The target is a MarR family transcriptional regulator from Pseudomonadota.

Target sequence: MNDIETLRRLLTAQLLQAGRQWRRIAEKELEKLGISEACAAPLLWTGRLGGGVRQVTLASYVGIEGPSLVRLLDQLAAADLIVRRDDPTDRRAKTIWLTDEGERLSGRIEELLVDLRGQVLADVGKADLEATLRVLKAFDEASIRAATEEVVP

Starting minibinder sequence: MTFADYLPPKQRRAFKFYLDEAARGYLSRRLARLFIAHFFDVARAAAVRHGRSIAEMERLKREHLREGLVVEAGMSDEKLEDLIRR

All structures and outcomes described here are model-based predictions, and none has been tested experimentally.

The first variant swaps V to N at position 48, in binder helix 2, and its predicted affinity seems about the same as that of the starting design. The valine rests against target T89, whereas the polar asparagine finds no lasting partner. That contact appears dispensable, and the starting design is retained.

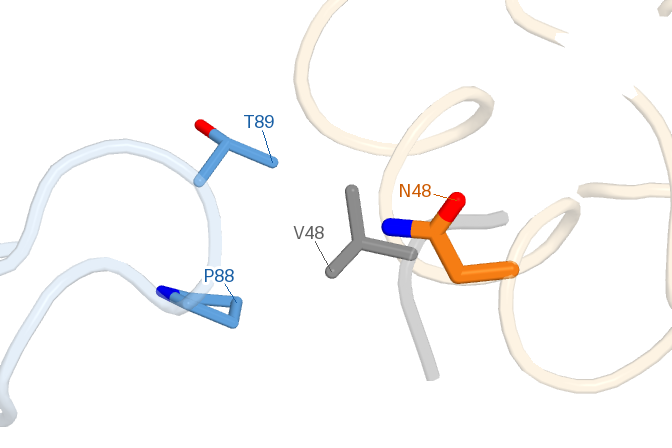
V to N at position 48 near target P88 and T89, with the old side chain in gray, the new one in orange and target residues in blue. Here and below, any dashes link polar atoms that lie close in one sampled model; the description keeps to bonds found in a majority of the models.

As for R to M at position 29, F to N at position 39 and A to K at position 45, this variant is predicted to bind far more loosely. Before these helix 2 swaps, binder R29 engages target D140, E141 and I144, F39 lies against target L49, and A45 meets target P88. Afterward, the binder cannot be placed reliably on the target. No single swap can be blamed, and all three are dropped.

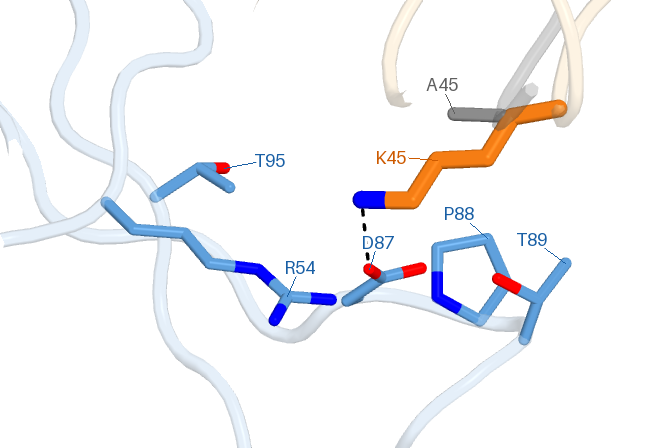
A to K at position 45, shown with target R54, D87, P88, T89 and T95.

In terms of predicted binding, F to W at position 17, Y to Q at position 18 and I to R at position 54 leave the binder on par with the starting design. In helix 1, position 17 has no stable target contact with either ring, and position 18 only grazes the target around W45 and R48. In helix 3, the arginine gives up the isoleucine's contact with target T89, again suggesting that T89 contributes little. The swaps are not kept.

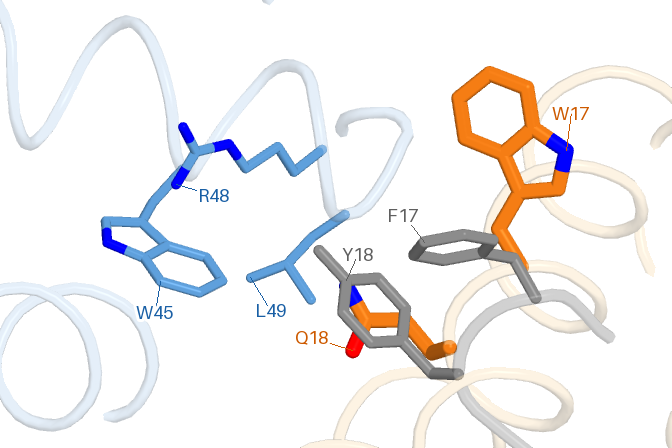
Y to Q at position 18 and F to W at position 17, shown with target W45, R48 and L49.

With H to I at position 38, predicted binding weakens sharply. This helix 2 histidine hydrogen-bonds to the backbone of target L49 while nestling against L49 and V53. Isoleucine offers a branched hydrocarbon with no polar group, and the variant has no dependable bound arrangement. The site probably favors the flat shape of histidine, its hydrogen bond or both, and H38 stays.

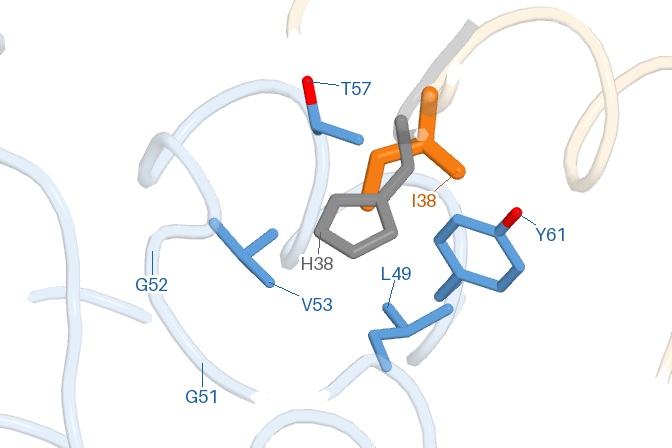
H to I at position 38 among target L49, G51, G52, V53, T57 and Y61.

For the variant with S to E at position 28, F to W at position 35 and V to K at position 42, computed affinity is lower than that of the starting design. Binder E28, in the loop before helix 2, puts a negative charge beside target D140. Binder W35 preserves the backbone hydrogen bond to target Y61, and K42 adds a bond to the backbone of target G52, but binder Q11 and L34 each lose a hydrogen bond. Repulsion from D140 is a plausible cause, although it is not tested alone. The variant is set aside.

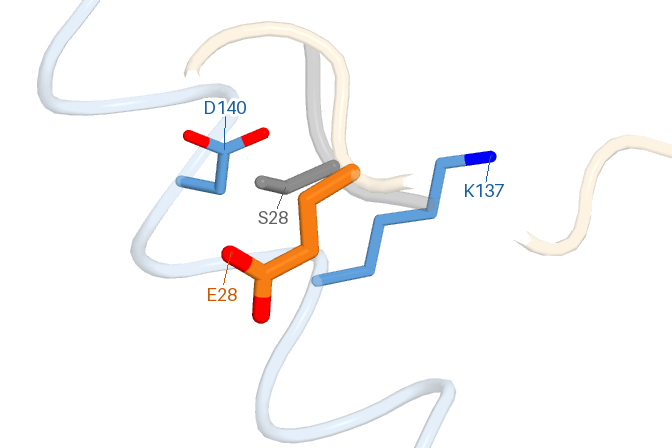
S to E at position 28, shown with target K137 and D140.

Regarding Y to Q at position 18, A to E at position 45 and A to E at position 55, the variant is expected to bind much like the starting design. Binder Q18 now hydrogen-bonds to target Y61, while E45 loses the alanine's contact with target P88. Position 55, in helix 3, has no steady partner before or after. The gain and loss may cancel, or both may be minor, and the starting design remains the best design so far.

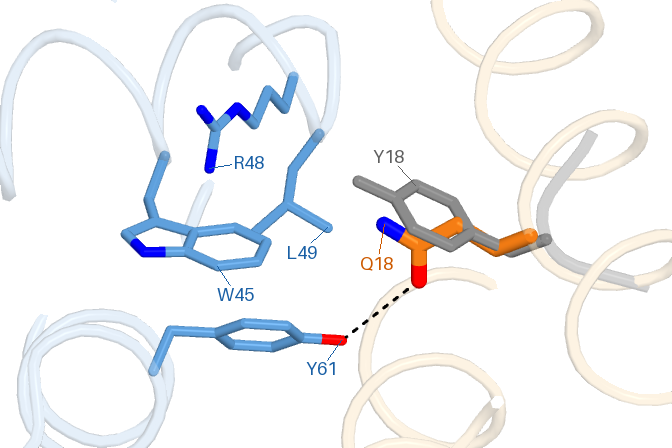
Y to Q at position 18, shown with target W45, R48, L49 and Y61.

In modelled binding, H to V at position 38 makes the binder inferior to the best design so far. Valine still touches target L49, but it loses the hydrogen bond to that residue's backbone and the contact with target V53. The penalty is smaller than with isoleucine, perhaps because the smaller branched side chain is easier to accommodate. Together, the two variants suggest that nonpolar bulk cannot substitute for this histidine, which is retained.

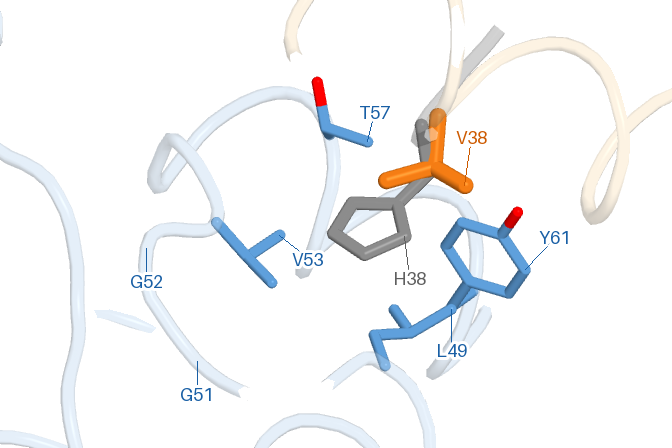
H to V at position 38 among target L49, G51, G52, V53, T57 and Y61.

With D to S at position 82, predicted binding holds steady. Neither side chain at this helix 4 position makes lasting contact with the target, so removing the charge presumably matters little to the interface. The swap is not adopted.

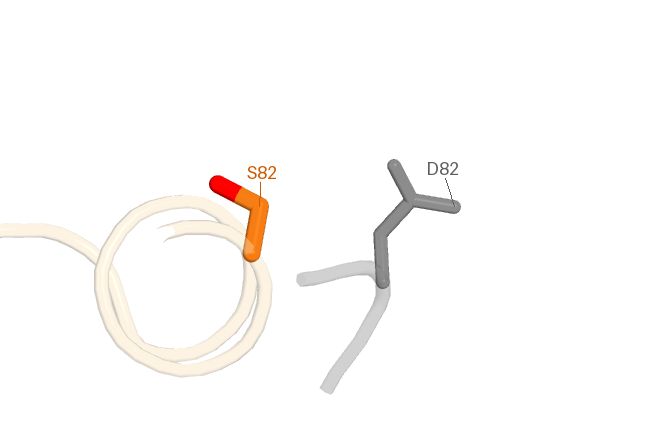
D to S at position 82, with the old binder overlaid on the new pose and no target residue near enough to draw.

The variant with R to E at position 29 has a higher predicted affinity than the best design so far. The local contacts do not explain this. Glutamate still lies against target I144, but it loses the backbone hydrogen bond to target D140 and replaces a salt bridge to target E141 with a pairing of like charges. Elsewhere, binder K10 and A14 gain contacts with target E103 and L49, respectively, and binder Q11 moves its hydrogen bond from the backbone of target G50 to that of G51. Binder F39 and V48 lose contacts. A small repositioning that favors helix 1 may be responsible, and acidic residues also tend to suit the start of a helix. E29 is carried forward.

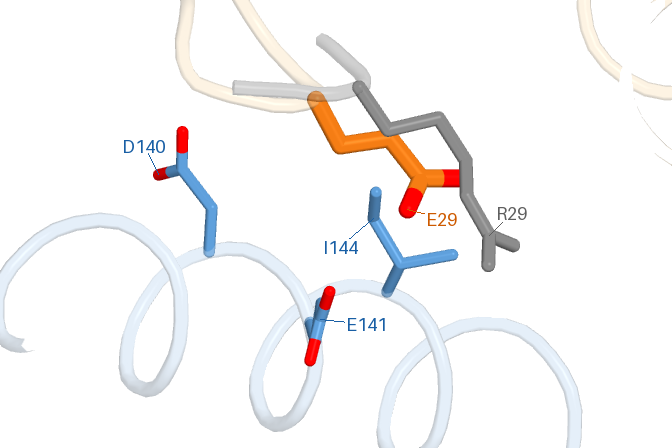
R to E at position 29 beside target D140, E141 and I144.

As for L to Y at position 34 on the E29 design, the variant is predicted to bind more loosely. Like the leucine, this helix 2 tyrosine sits against target S60 and Y61 and bonds to Y61 through its backbone. Binder R30 even gains a hydrogen bond to target S143, so the contacts leave the decline unexplained. The larger, more rigid ring may simply fit less well, and L34 is kept.

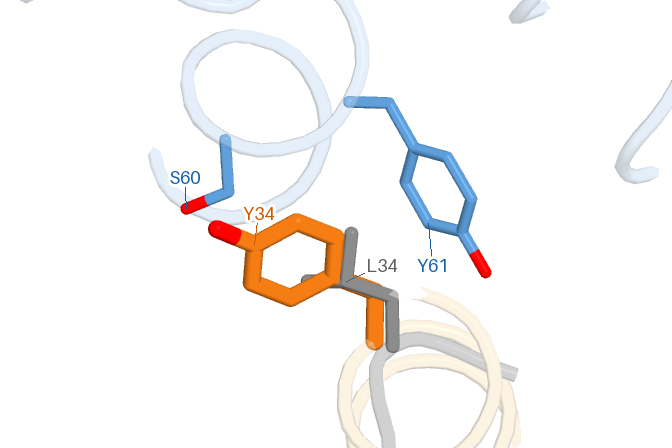
L to Y at position 34 beside target S60 and Y61.

In terms of computed binding, S to Q at position 28, E to Q at position 29 and R to H at position 30 make the binder far inferior to the best design so far. Binder Q28 still touches target D140 but lacks the hydrogen bond that serine makes in the E29 design. Binder Q29 keeps the contact with target I144 and gains a backbone bond to D140. H30 only brushes that aspartate, where arginine supplies both a salt bridge and a backbone hydrogen bond. A poorer hold on D140 is a likely explanation, though the swaps cannot be separated, and none is kept.

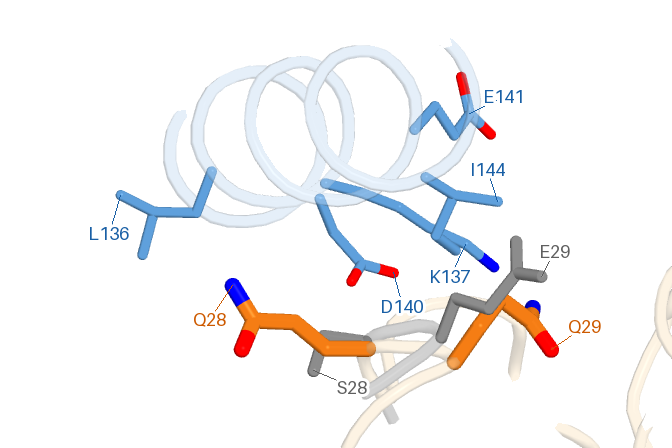
E to Q at position 29 and S to Q at position 28, shown with target L136, K137, D140, E141 and I144.

With Y to Q at position 18, R to Y at position 30 and L to N at position 34, modelled binding weakens greatly. Binder Q18 only skims target R48, on which the tyrosine rests. Binder Y30 reaches target S60 and keeps the backbone bond to target D140, but cannot form the salt bridge. Binder N34 still touches target Y61, yet loses its backbone bond to that residue and its contact with S60. Losing the charge at position 30 and the nonpolar surface at position 34 may both contribute. The variant is discarded.

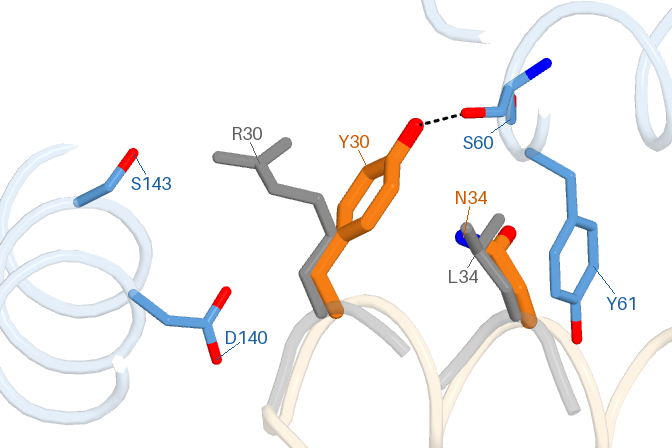
R to Y at position 30 and L to N at position 34, shown with target S60, Y61, D140 and S143.

For the variant with A to W at position 14, Y to D at position 18 and Y to R at position 26, predicted affinity is far lower than that of the best design so far. Beforehand, binder A14 and Y18 lie against target L49 and R48, while binder loop residue Y26 hydrogen-bonds to target E130 and covers E130 and L133. The variant yields no trustworthy complex. Tryptophan may crowd the space that alanine fills, and arginine may replace the ring at position 26 poorly, but neither effect is isolated. All three swaps are dropped.

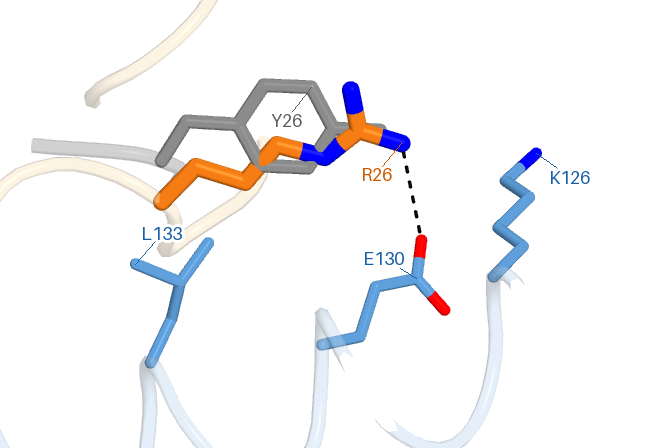
Y to R at position 26, shown with target K126, E130 and L133.

Regarding M to P at position 1, the variant is expected to bind about as tightly as the best design so far. The binder's amino terminus has no persistent target contact with either residue, which fits the neutral outcome. M1 is retained.

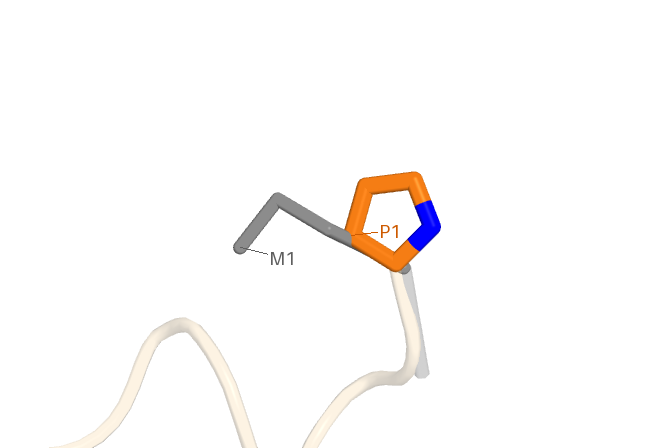
M to P at position 1, with no target residue near enough to draw.

In predicted binding, L to M at position 31 makes the binder superior to the best design so far. This helix 2 leucine contacts target Y61, and methionine keeps that contact while also reaching target W45. Its longer, flexible, sulfur-containing side chain probably fits the two aromatic rings better than branched leucine does. M31 is carried forward alongside E29.

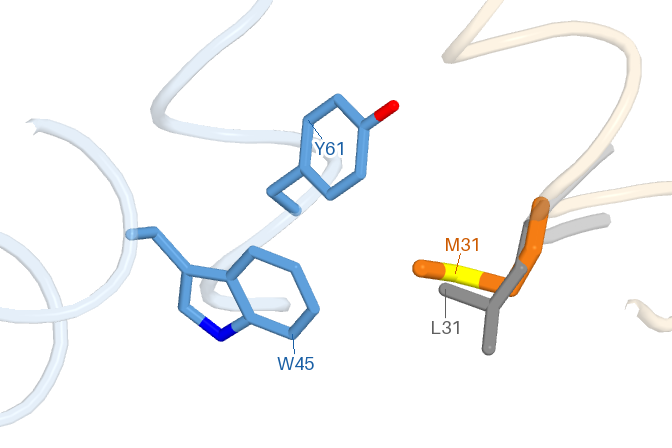
L to M at position 31 beside target W45 and Y61.

With Y to Q at position 18, K to F at position 61 and H to Q at position 64, predicted binding improves. Binder Q18 trades the tyrosine's contact with target R48 for a hydrogen bond to target Y61. Binder positions 61 and 64, in helix 3, make no steady target contact before or after. The new bond may help, but it also appears in an earlier Q18 variant with no net gain. The benefit could therefore depend on the E29 and M31 background or on an indirect effect of the helix 3 swaps. All three are kept.

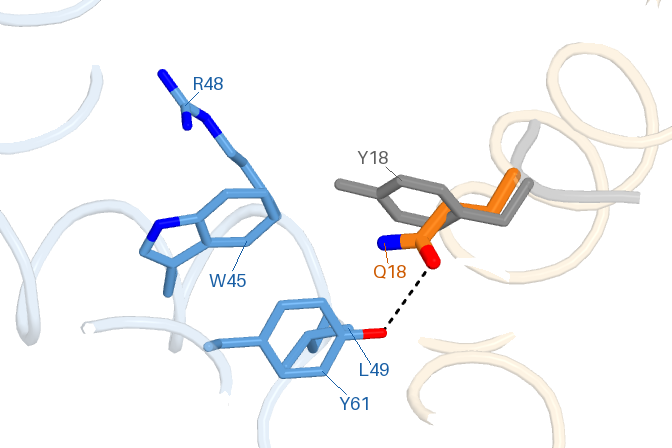
Y to Q at position 18, shown with target W45, R48, L49 and Y61.

The overall best design carries Q18, E29, M31, F61 and Q64. It is predicted to bind far better than the starting design, and its interface is modelled with confidence.

Final sequence: MTFADYLPPKQRRAFKFQLDEAARGYLSERMARLFIAHFFDVARAAAVRHGRSIAEMERLFREQLREGLVVEAGMSDEKLEDLIRR

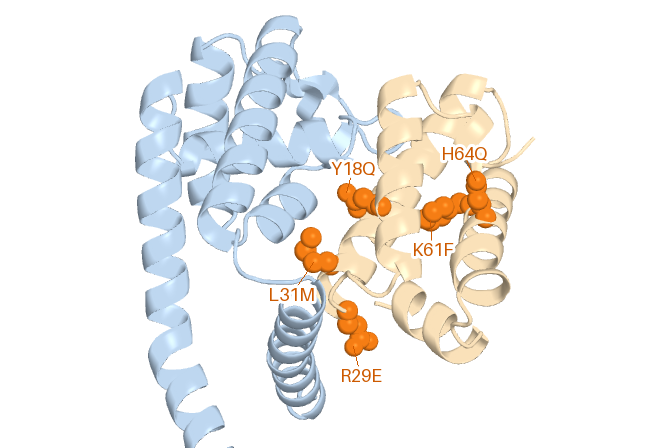
The whole final complex, with the target in pale blue, the binder in pale orange and the side chains that differ from the start as orange spheres.

Against this target, the predictions favor an interface carried mainly by binder helix 2. Single swaps give the clearest preferences: histidine at position 38 to bond with the backbone of target L49 and touch V53, a flexible nonpolar methionine at position 31 against target W45 and Y61, and leucine over tyrosine at position 34 against target S60 and Y61. Glutamate is favored over arginine at position 29 despite nearby target E141, so charge pairing alone is an unreliable guide there.

Combined swaps more tentatively favor a small serine at position 28 and arginine at position 30 beside target D140, although the arginine's salt bridge is absent from the final model. They are also consistent with a small residue at position 14 against target L49, a hydrogen-bonding glutamine at position 18 toward target Y61, and tyrosine at position 26 against target E130. Binder K10 and D41 form salt bridges with target E103 and R54 in the final model, but neither is varied. The swaps at binder positions 1, 48 and 82 make little predicted difference. The predictions argue against branched nonpolar residues at position 38 and a bulky ring at position 34 and, less firmly, against an acid at position 28 or the loss of arginine at position 30.